# Nanobody mutants at a strand and helix surface of PurH

The target is a sequence from bacterial PurH, a bifunctional enzyme of purine biosynthesis, and may represent a single domain. The binder is a 125-residue nanobody (VHH).

Target sequence: MEALIYAWKAVSVLKSNAIAIAKKDSVLGLGCGQTSRIDAVQLALWKAKKFGHDLTDSVCASDGFFPFRDCIDTLAKNGISAIIQPGGSKNDAECISACNELNIAMVFTGFRHFKH

Starting nanobody: QVQLVESGGGSVQAGGSLRLSCAASGSPLSKYNVGWFRQAPGKEREGVAALISVLDRTYYANSVKGRFTVSLDNAKNTVYLQMNSLKPEDTALYYCAAALVFSIERLKLEGYQYWGQGTQVTVSA

Backbone model:
């Protein structure tokens, strides 16, 4: 299973704000239930590192849009190479620029929310 | 950085087939999302097909579904557009484009950073 699809499915069952970090067929870290997107990112990264996972070339899924590039900058510093998110922020252009600068692939799904 | 060169265009009778190539240099296309776009005289450029490499997924405009197929040959660092059952309405200048960021909604031009020069496809009745 492609890592981004796997991460996207994992994040879809978490309470917002939610972040999943994964490799192919393996979840490395989860952050959920946070009041801010960046806090969910930091929590997912912290948990992945706490368990000794190598995050190089891992991927990130977000259940909601990234409001600013700070989430992408943080993910890049930790070896994340691809992102999947809904998009729809007024700052999507800022996030696109960050991905281009940092050589990170990103997919906008266009889904404003999941219902489960 | 990636440079893109299209080839394989030409003239063909309606019902015929052509395969377009988009050869890339400078970076592996496996990290990039590659879109095929076309522009007919007097019309705006429109999306035709996309390969979203990081998802291993393809998307097609309704006007070409079932007739066109996009594929990637990683060894040749080349994306192909196989065009079957061609119609006069498919006559256009065809471009490939690459992006690190892609929206799976509606094959939009926005966000594609690297573009080829285009290759002409002409379909006669």
């Amino acid at each position: 299973m492609e890592a981004l699809i796997y991460a996207w499915k994992a994040v879809s069952v978490l309470k917002s704000n939610a972040i999943a970090i994964a490799k192919k067929d393996s979840v490395l870290g989860l952050g959920c239930g946070q009041t801010s997107r960046i806090d969910a990112v930091q929590l997912a990264l912290w948990k992945a590192k706490k368990f000794g996972h190598d995050l190089t070339d891992s991927v990130c899924a977000s259940d909601g849009f990234f409001p600013f590039r700070d989430c992408i900058d943080t993910l890049a510093k930790n070896g994340i190479s691809a992102i999947i998110q809904p998009g729809g922020s007024k700052n999507d252009a800022e996030c696109i620029s960050a991905c281009n600068e940092l050589n990170i692939a990103m997919v906008f799904t266009g889904f404003r929310h999941f219902k489960h | 950085q990636v440079q893109l060169v299209e080839s394989g265009g030409g003239s063909v009778q309606a019902g015929g087939s052509l395969r377009l190539s988009c050869a890339a240099s400078g970076s592996p296309l496996s990290k990039y999302n590659v879109g095929w776009f076309r522009q007919a005289p007097g019309k705006e450029r429109e999306g035709v097909a996309a390969l979203i490499s990081v998802l291993d997924r393809t998307y097609y405009a309704n006007s070409v579904k079932g007739r066109f197929t996009v594929s990637l040959d990683n060894a040749k660092n080349t994306v192909y557009l196989q065009m079957n059952s061609l119609k006069p309405e498919d006559t256009a200048l065809y471009y490939c484009a690459a992006a690190l960021v892609f929206s799976i909604e509606r094959l939009k031009l926005e966000g594609y950073q690297y573009w080829g020069q285009g290759t002409q496809v002409t379909v006669s009745a």

The site includes the target strand from A105 to F108, flanked by helical residues I96 and N100 and by an N-terminal patch of E2, L4 and I5. The nanobody's CDR3 forms backbone hydrogen bonds with the strand, while CDR2 covers the patch. Numbering is sequential along each chain and follows no antibody scheme.

All structures and changes in binding described here are computational predictions, not experimental observations. Each mutant is made from and compared with the reference, the best design up to that point.

## 1. L55F

L55F in CDR2 is predicted to weaken binding greatly. The original leucine rests against target L4, I5 and V107, whereas the mutant cannot be placed reliably on the target. Phenylalanine is also hydrophobic, so its rigid ring may be the wrong shape for this patch.

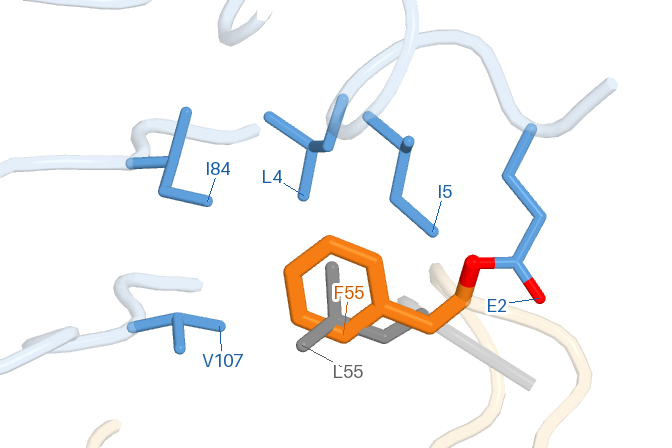
L55F near target L4, I5 and V107, with the old side chain gray, the new one orange and target residues blue. The close-ups each come from a single predicted structure, whose polar contacts are dashed; a bond that most other predictions lack is treated as absent in the text.

## 2. V101N and S103V

With V101N and S103V in CDR3, predicted affinity is far lower. Binder V101 sits among target I96, M106 and F108, while S103 only grazes F108. No dependable complex emerges for the mutant. A polar amide in this hydrophobic cluster is a plausible cause, but the mutations are not separated.

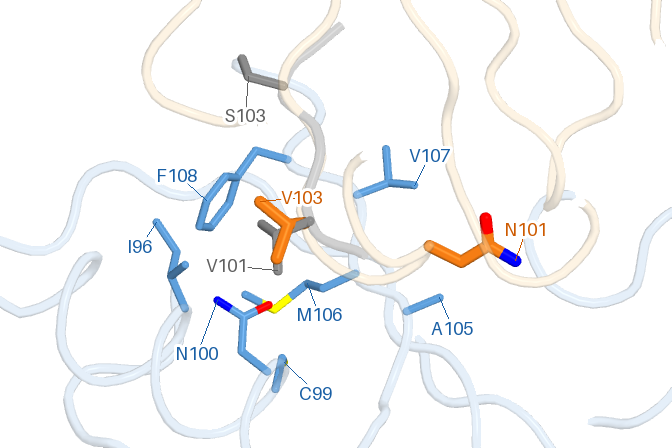
V101N and S103V overlaid on the reference complex, near target I96, M106 and F108.

## 3. V54P and L55D

The CDR2 pair V54P and L55D is expected to give a much weaker binder. Both original residues contact target L4, and L55 also reaches I5 and V107. The mutant's binding mode is uncertain. Proline could distort the loop, and aspartate would bring charge onto a nonpolar surface.

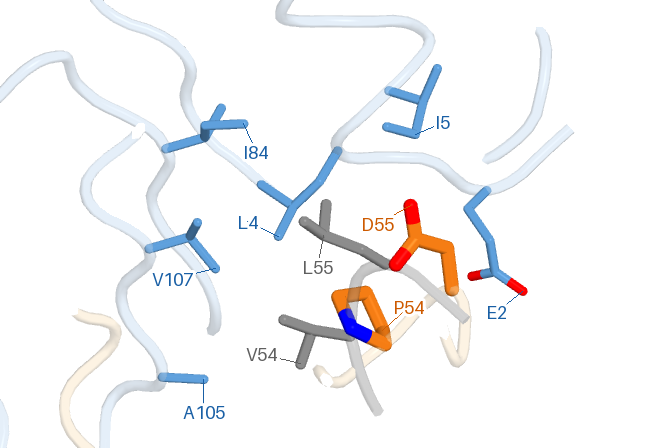
V54P and L55D overlaid on the reference complex, near target L4, I5 and V107.

## 4. V101P and S103D

Together, V101P and S103D are predicted to be strongly deleterious, and the model finds no trustworthy arrangement. Besides replacing the valine that meets target I96, M106 and F108, proline may disturb the backbone pairing of neighboring binder L100 and F102. Aspartate may also be a poor partner for the target's F108 ring.

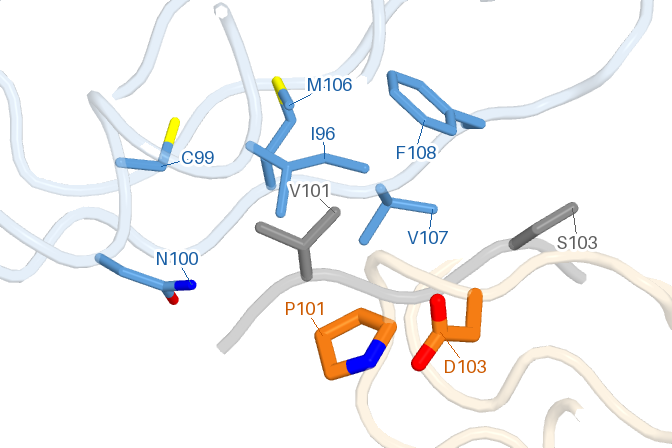
V101P and S103D near target I96, M106 and F108.

## 5. I52Y and I104L

I52Y in CDR2 with I104L in CDR3 is predicted to be neutral. Position 52 goes from brushing target V107 to having no consistent contact. Binder L104 preserves the backbone hydrogen bond to target F108 and the contact with T109, and joins binder F102 against V107. Binder K31 stops resting on target N103. These shifts may offset each other, and the reference is unchanged.

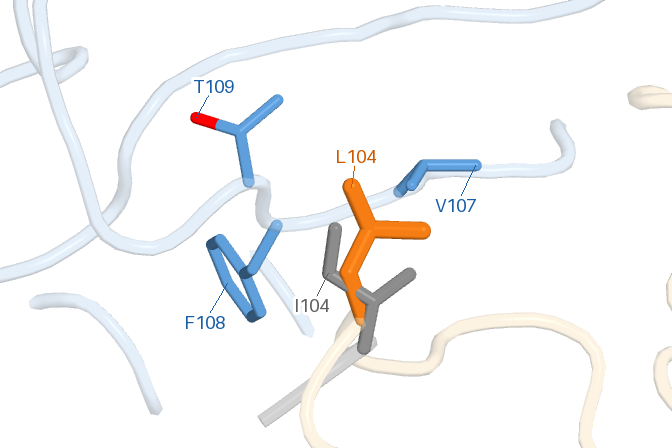
I104L near target V107, F108 and T109.

## 6. V101R

V101R scores far below the reference in the predictions, with no credible placement on the target. This single mutation shows that position 101 is sensitive in its own right. A long, charged arginine probably cannot occupy the nonpolar space that valine fills between target I96, M106 and F108.

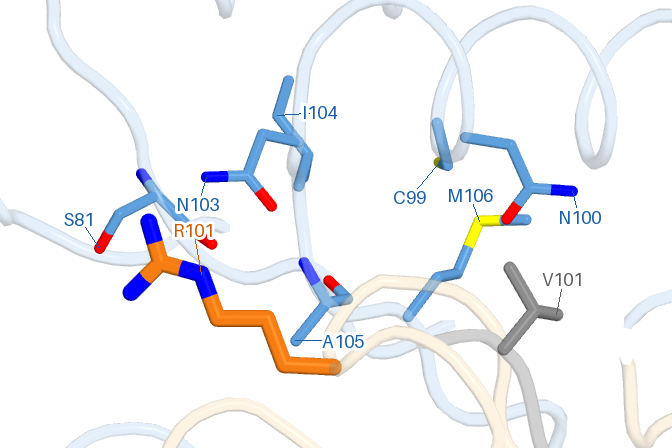
V101R overlaid on the reference complex, near target C99, N100 and M106.

## 7. V54A

Predicted affinity is lower for V54A. Valine lies against target L4, whereas alanine only skims L4 and V107, and binder L100 also loses contact with target A105. The missing methyl groups appear to be needed to fill this part of the interface.

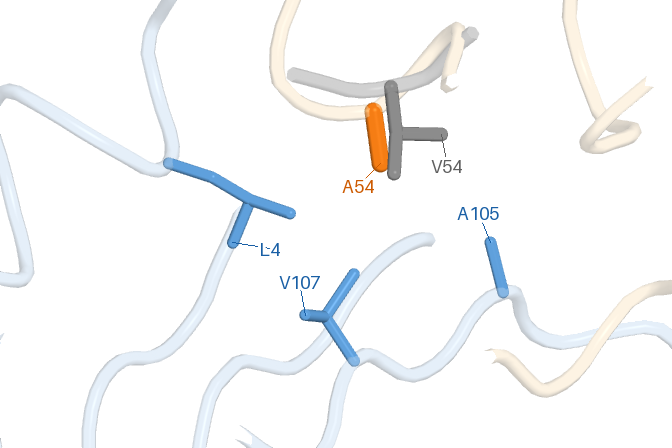
V54A near target L4, A105 and V107.

## 8. S103Y

S103Y is predicted to strengthen binding. Serine scarcely reaches target F108, but tyrosine lies against it, probably burying nonpolar surface that the short side chain leaves exposed. This mutant becomes the reference.

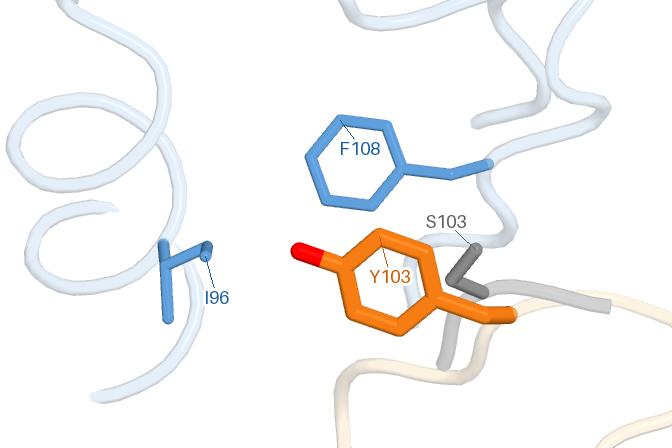
S103Y near target I96 and F108.

## 9. K31L and V101A

The mutant combining K31L in CDR1 with V101A is expected to be a far weaker binder. Lysine hydrogen-bonds to the backbone of target N103 and rests on that residue, while leucine only brushes N103 and A105. Alanine retains target I96 and M106 but no longer reaches F108. Binder F102 gains contact with target V107, which apparently does not compensate. Either mutation could be responsible.

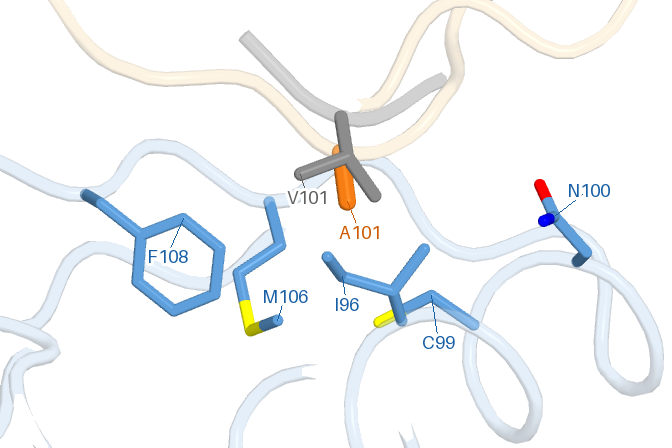
V101A near target I96, M106 and F108.

## 10. Y112K

Y112K in CDR3 is predicted to be beneficial. The tyrosine has no persistent target contact, whereas lysine lies against target N100 and hydrogen-bonds to it through its own backbone. Binder V54, Y103 and E110 gain contacts with target A82, G110 and I96, respectively. Binder K31 releases target N103, and binder I104 leaves T109. The benefit may therefore reflect a resettling of the interface more than the added charge. The new reference carries Y103 and K112.

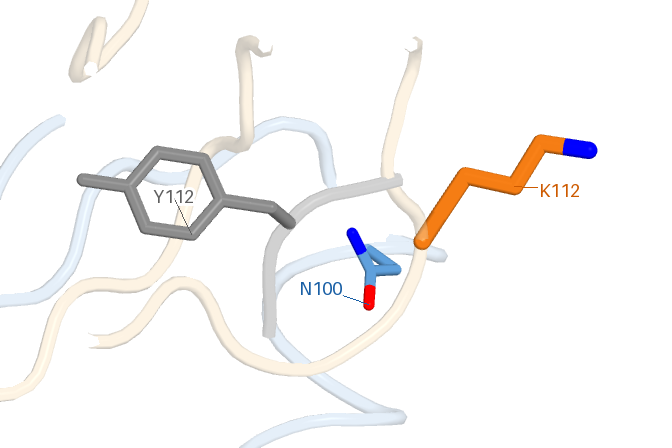
Y112K near target N100, with the previous binder overlaid on the new complex.

## 11. R57V

R57V in CDR2 is predicted to weaken binding. Both side chains contact target I5, and the mutant even adds contacts from binder V54 to target A105 and from binder I104 to target T109. The contacts do not explain this result.

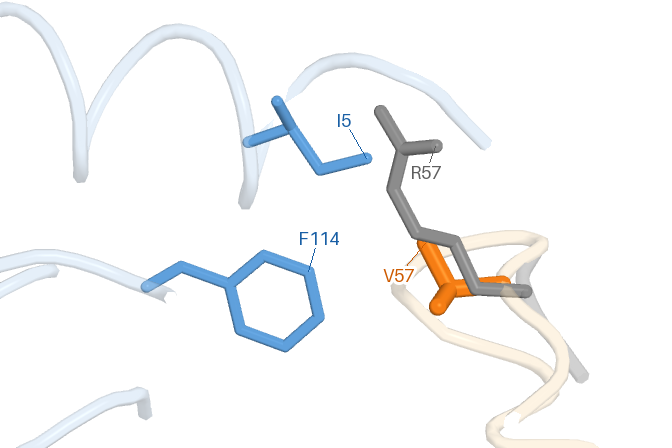
R57V near target I5 and F114.

## 12. Y103W

Predicted affinity is essentially unchanged by Y103W. Tryptophan keeps tyrosine's contacts with target F108 and G110 and extends to G87. Binder I104 gains target T109 and F114, while L55 loses V107. The larger ring seems to offer no net advantage once F108 is covered, and the reference keeps tyrosine.

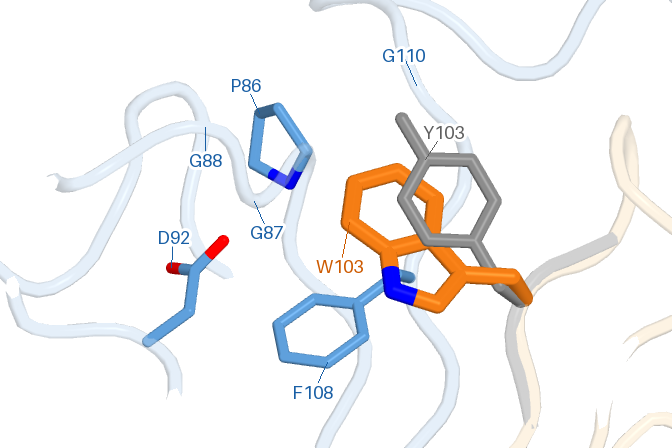
Y103W near target G87, F108 and G110.

## 13. D56K and Y103M

The combination of D56K in CDR2 and Y103M is expected to be a stronger binder. Aspartate holds a negative charge close to target E2, whereas lysine lies along E2 and forms a salt bridge with it. Methionine maintains the contact with target F108 but not G110, and binder L55 and L100 lose target V107 and A105, respectively. Turning repulsion into attraction is a plausible explanation, although neither mutation is tested alone. Both join K112 in the reference.

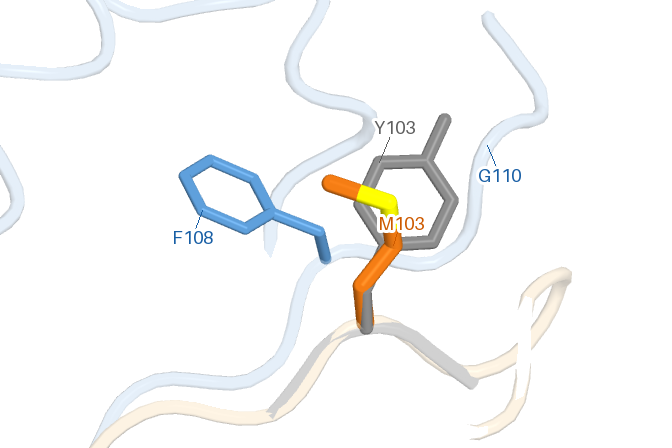
Y103M near target F108 and G110.

## 14. K56Y and G111S

Predicted affinity is much lower with K56Y and G111S. Tyrosine contacts target M1 and E2 but cannot form the salt bridge. In CDR3, G111 only grazes target I96 and N100, while serine gains a backbone hydrogen bond to N100 as binder K112 loses its own. Binder L55 regains target V107. Loss of the charge pair may be costly, but so may replacing a flexible glycine.

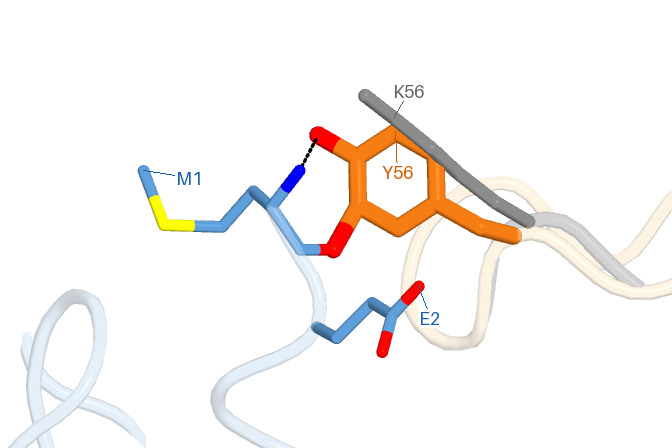
K56Y near target M1 and E2.

## 15. L55T

L55T is predicted to be deleterious. Threonine still contacts target L4 and I5, but is shorter and more polar than leucine and probably covers them less well. Binder K56 also loses its close packing against target E2, while L100 regains A105.

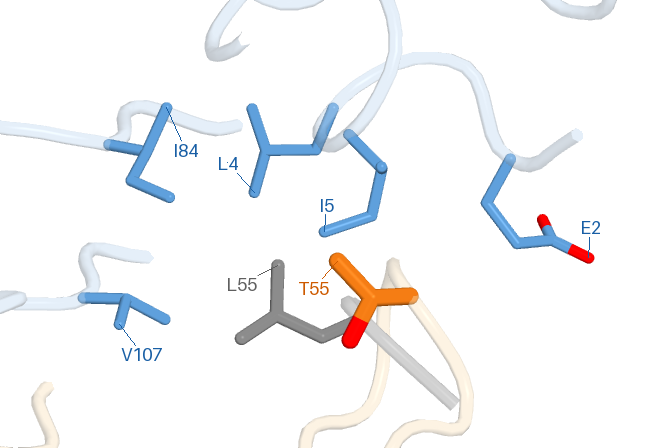
L55T near target E2, L4 and I5.

## 16. L55F and I104L

L55F with I104L scores below the reference in the model. Phenylalanine leaves target L4 and I5 for I84. Binder L104 keeps the backbone hydrogen bond to target F108 but loses isoleucine's contact with V107, and L100 regains target A105. The result in mutant 1 makes L55F the likelier cause, although I104L may contribute here.

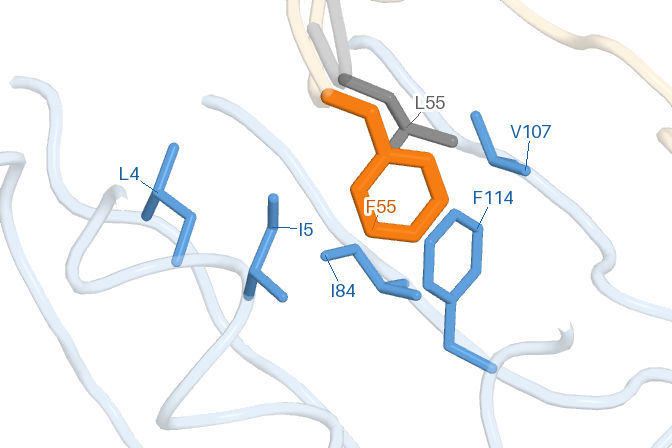
L55F near target L4, I5 and I84.

## 17. I104W and E110Y

I104W and E110Y in CDR3 together are expected to give a weaker binder. Tryptophan preserves the backbone hydrogen bond to target F108 but trades V107 for T109. Tyrosine contacts target I96, as glutamate does. Binder L55 and L100 regain target V107 and A105, while V54 loses A82. The added bulk may shift the loops, but the contacts point to no clear cause.

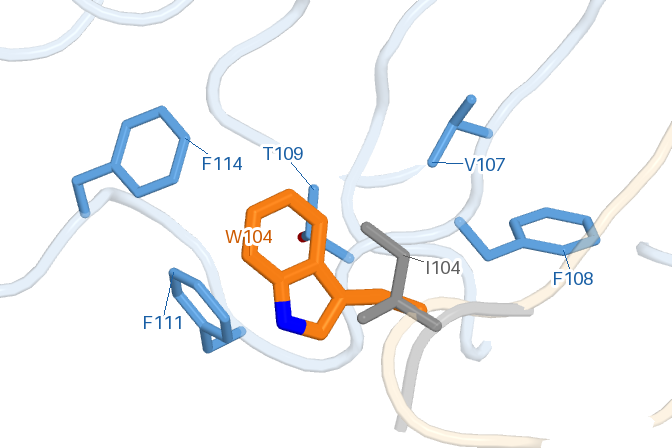
I104W near target V107, F108 and T109.

## The resulting design

The best design is mutant 13, which differs from the start by D56K, S103M and Y112K. Its predicted affinity is far higher than that of the starting nanobody, and its interface is modelled with confidence.

Final nanobody: QVQLVESGGGSVQAGGSLRLSCAASGSPLSKYNVGWFRQAPGKEREGVAALISVLKRTYYANSVKGRFTVSLDNAKNTVYLQMNSLKPEDTALYYCAAALVFMIERLKLEGKQYWGQGTQVTVSA

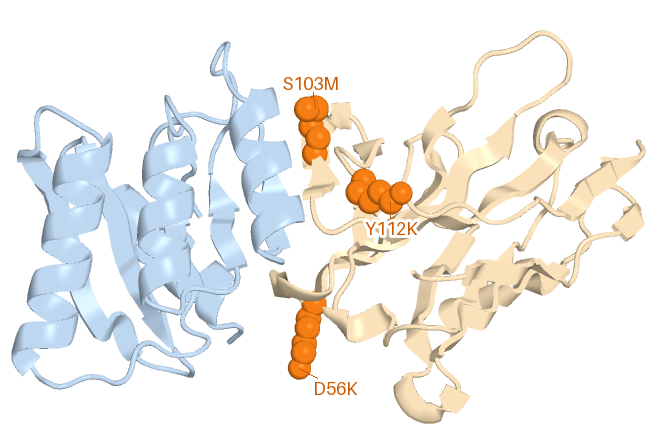
The final complex, with the target pale blue, the binder pale orange and side chains that differ from the start as orange spheres.

## What the predictions favor

The predictions favor a CDR3 that pairs with the target strand, using the backbones of binder L100, F102 and I104 to bond with M106 and F108. Valine suits position 101, among target I96, M106 and F108. Arginine there is predicted to be very damaging, as are asparagine, proline and alanine in their double mutants. Position 103 benefits from a side chain long enough to cover target F108: tyrosine improves on serine, tryptophan adds nothing further, and methionine serves alongside K56. Lysine is preferred to tyrosine at 112, beside target N100.

In CDR2, the favored residues against target L4 and I5 are aliphatic and of moderate size, valine at 54 and leucine at 55. Alanine at 54 and threonine or phenylalanine at 55 are best avoided. A positive charge at 56 appears to suit target E2, although that evidence comes from double mutants, and arginine is preferred to valine at 57. Added bulk and extra contacts do not by themselves raise predicted affinity at this site.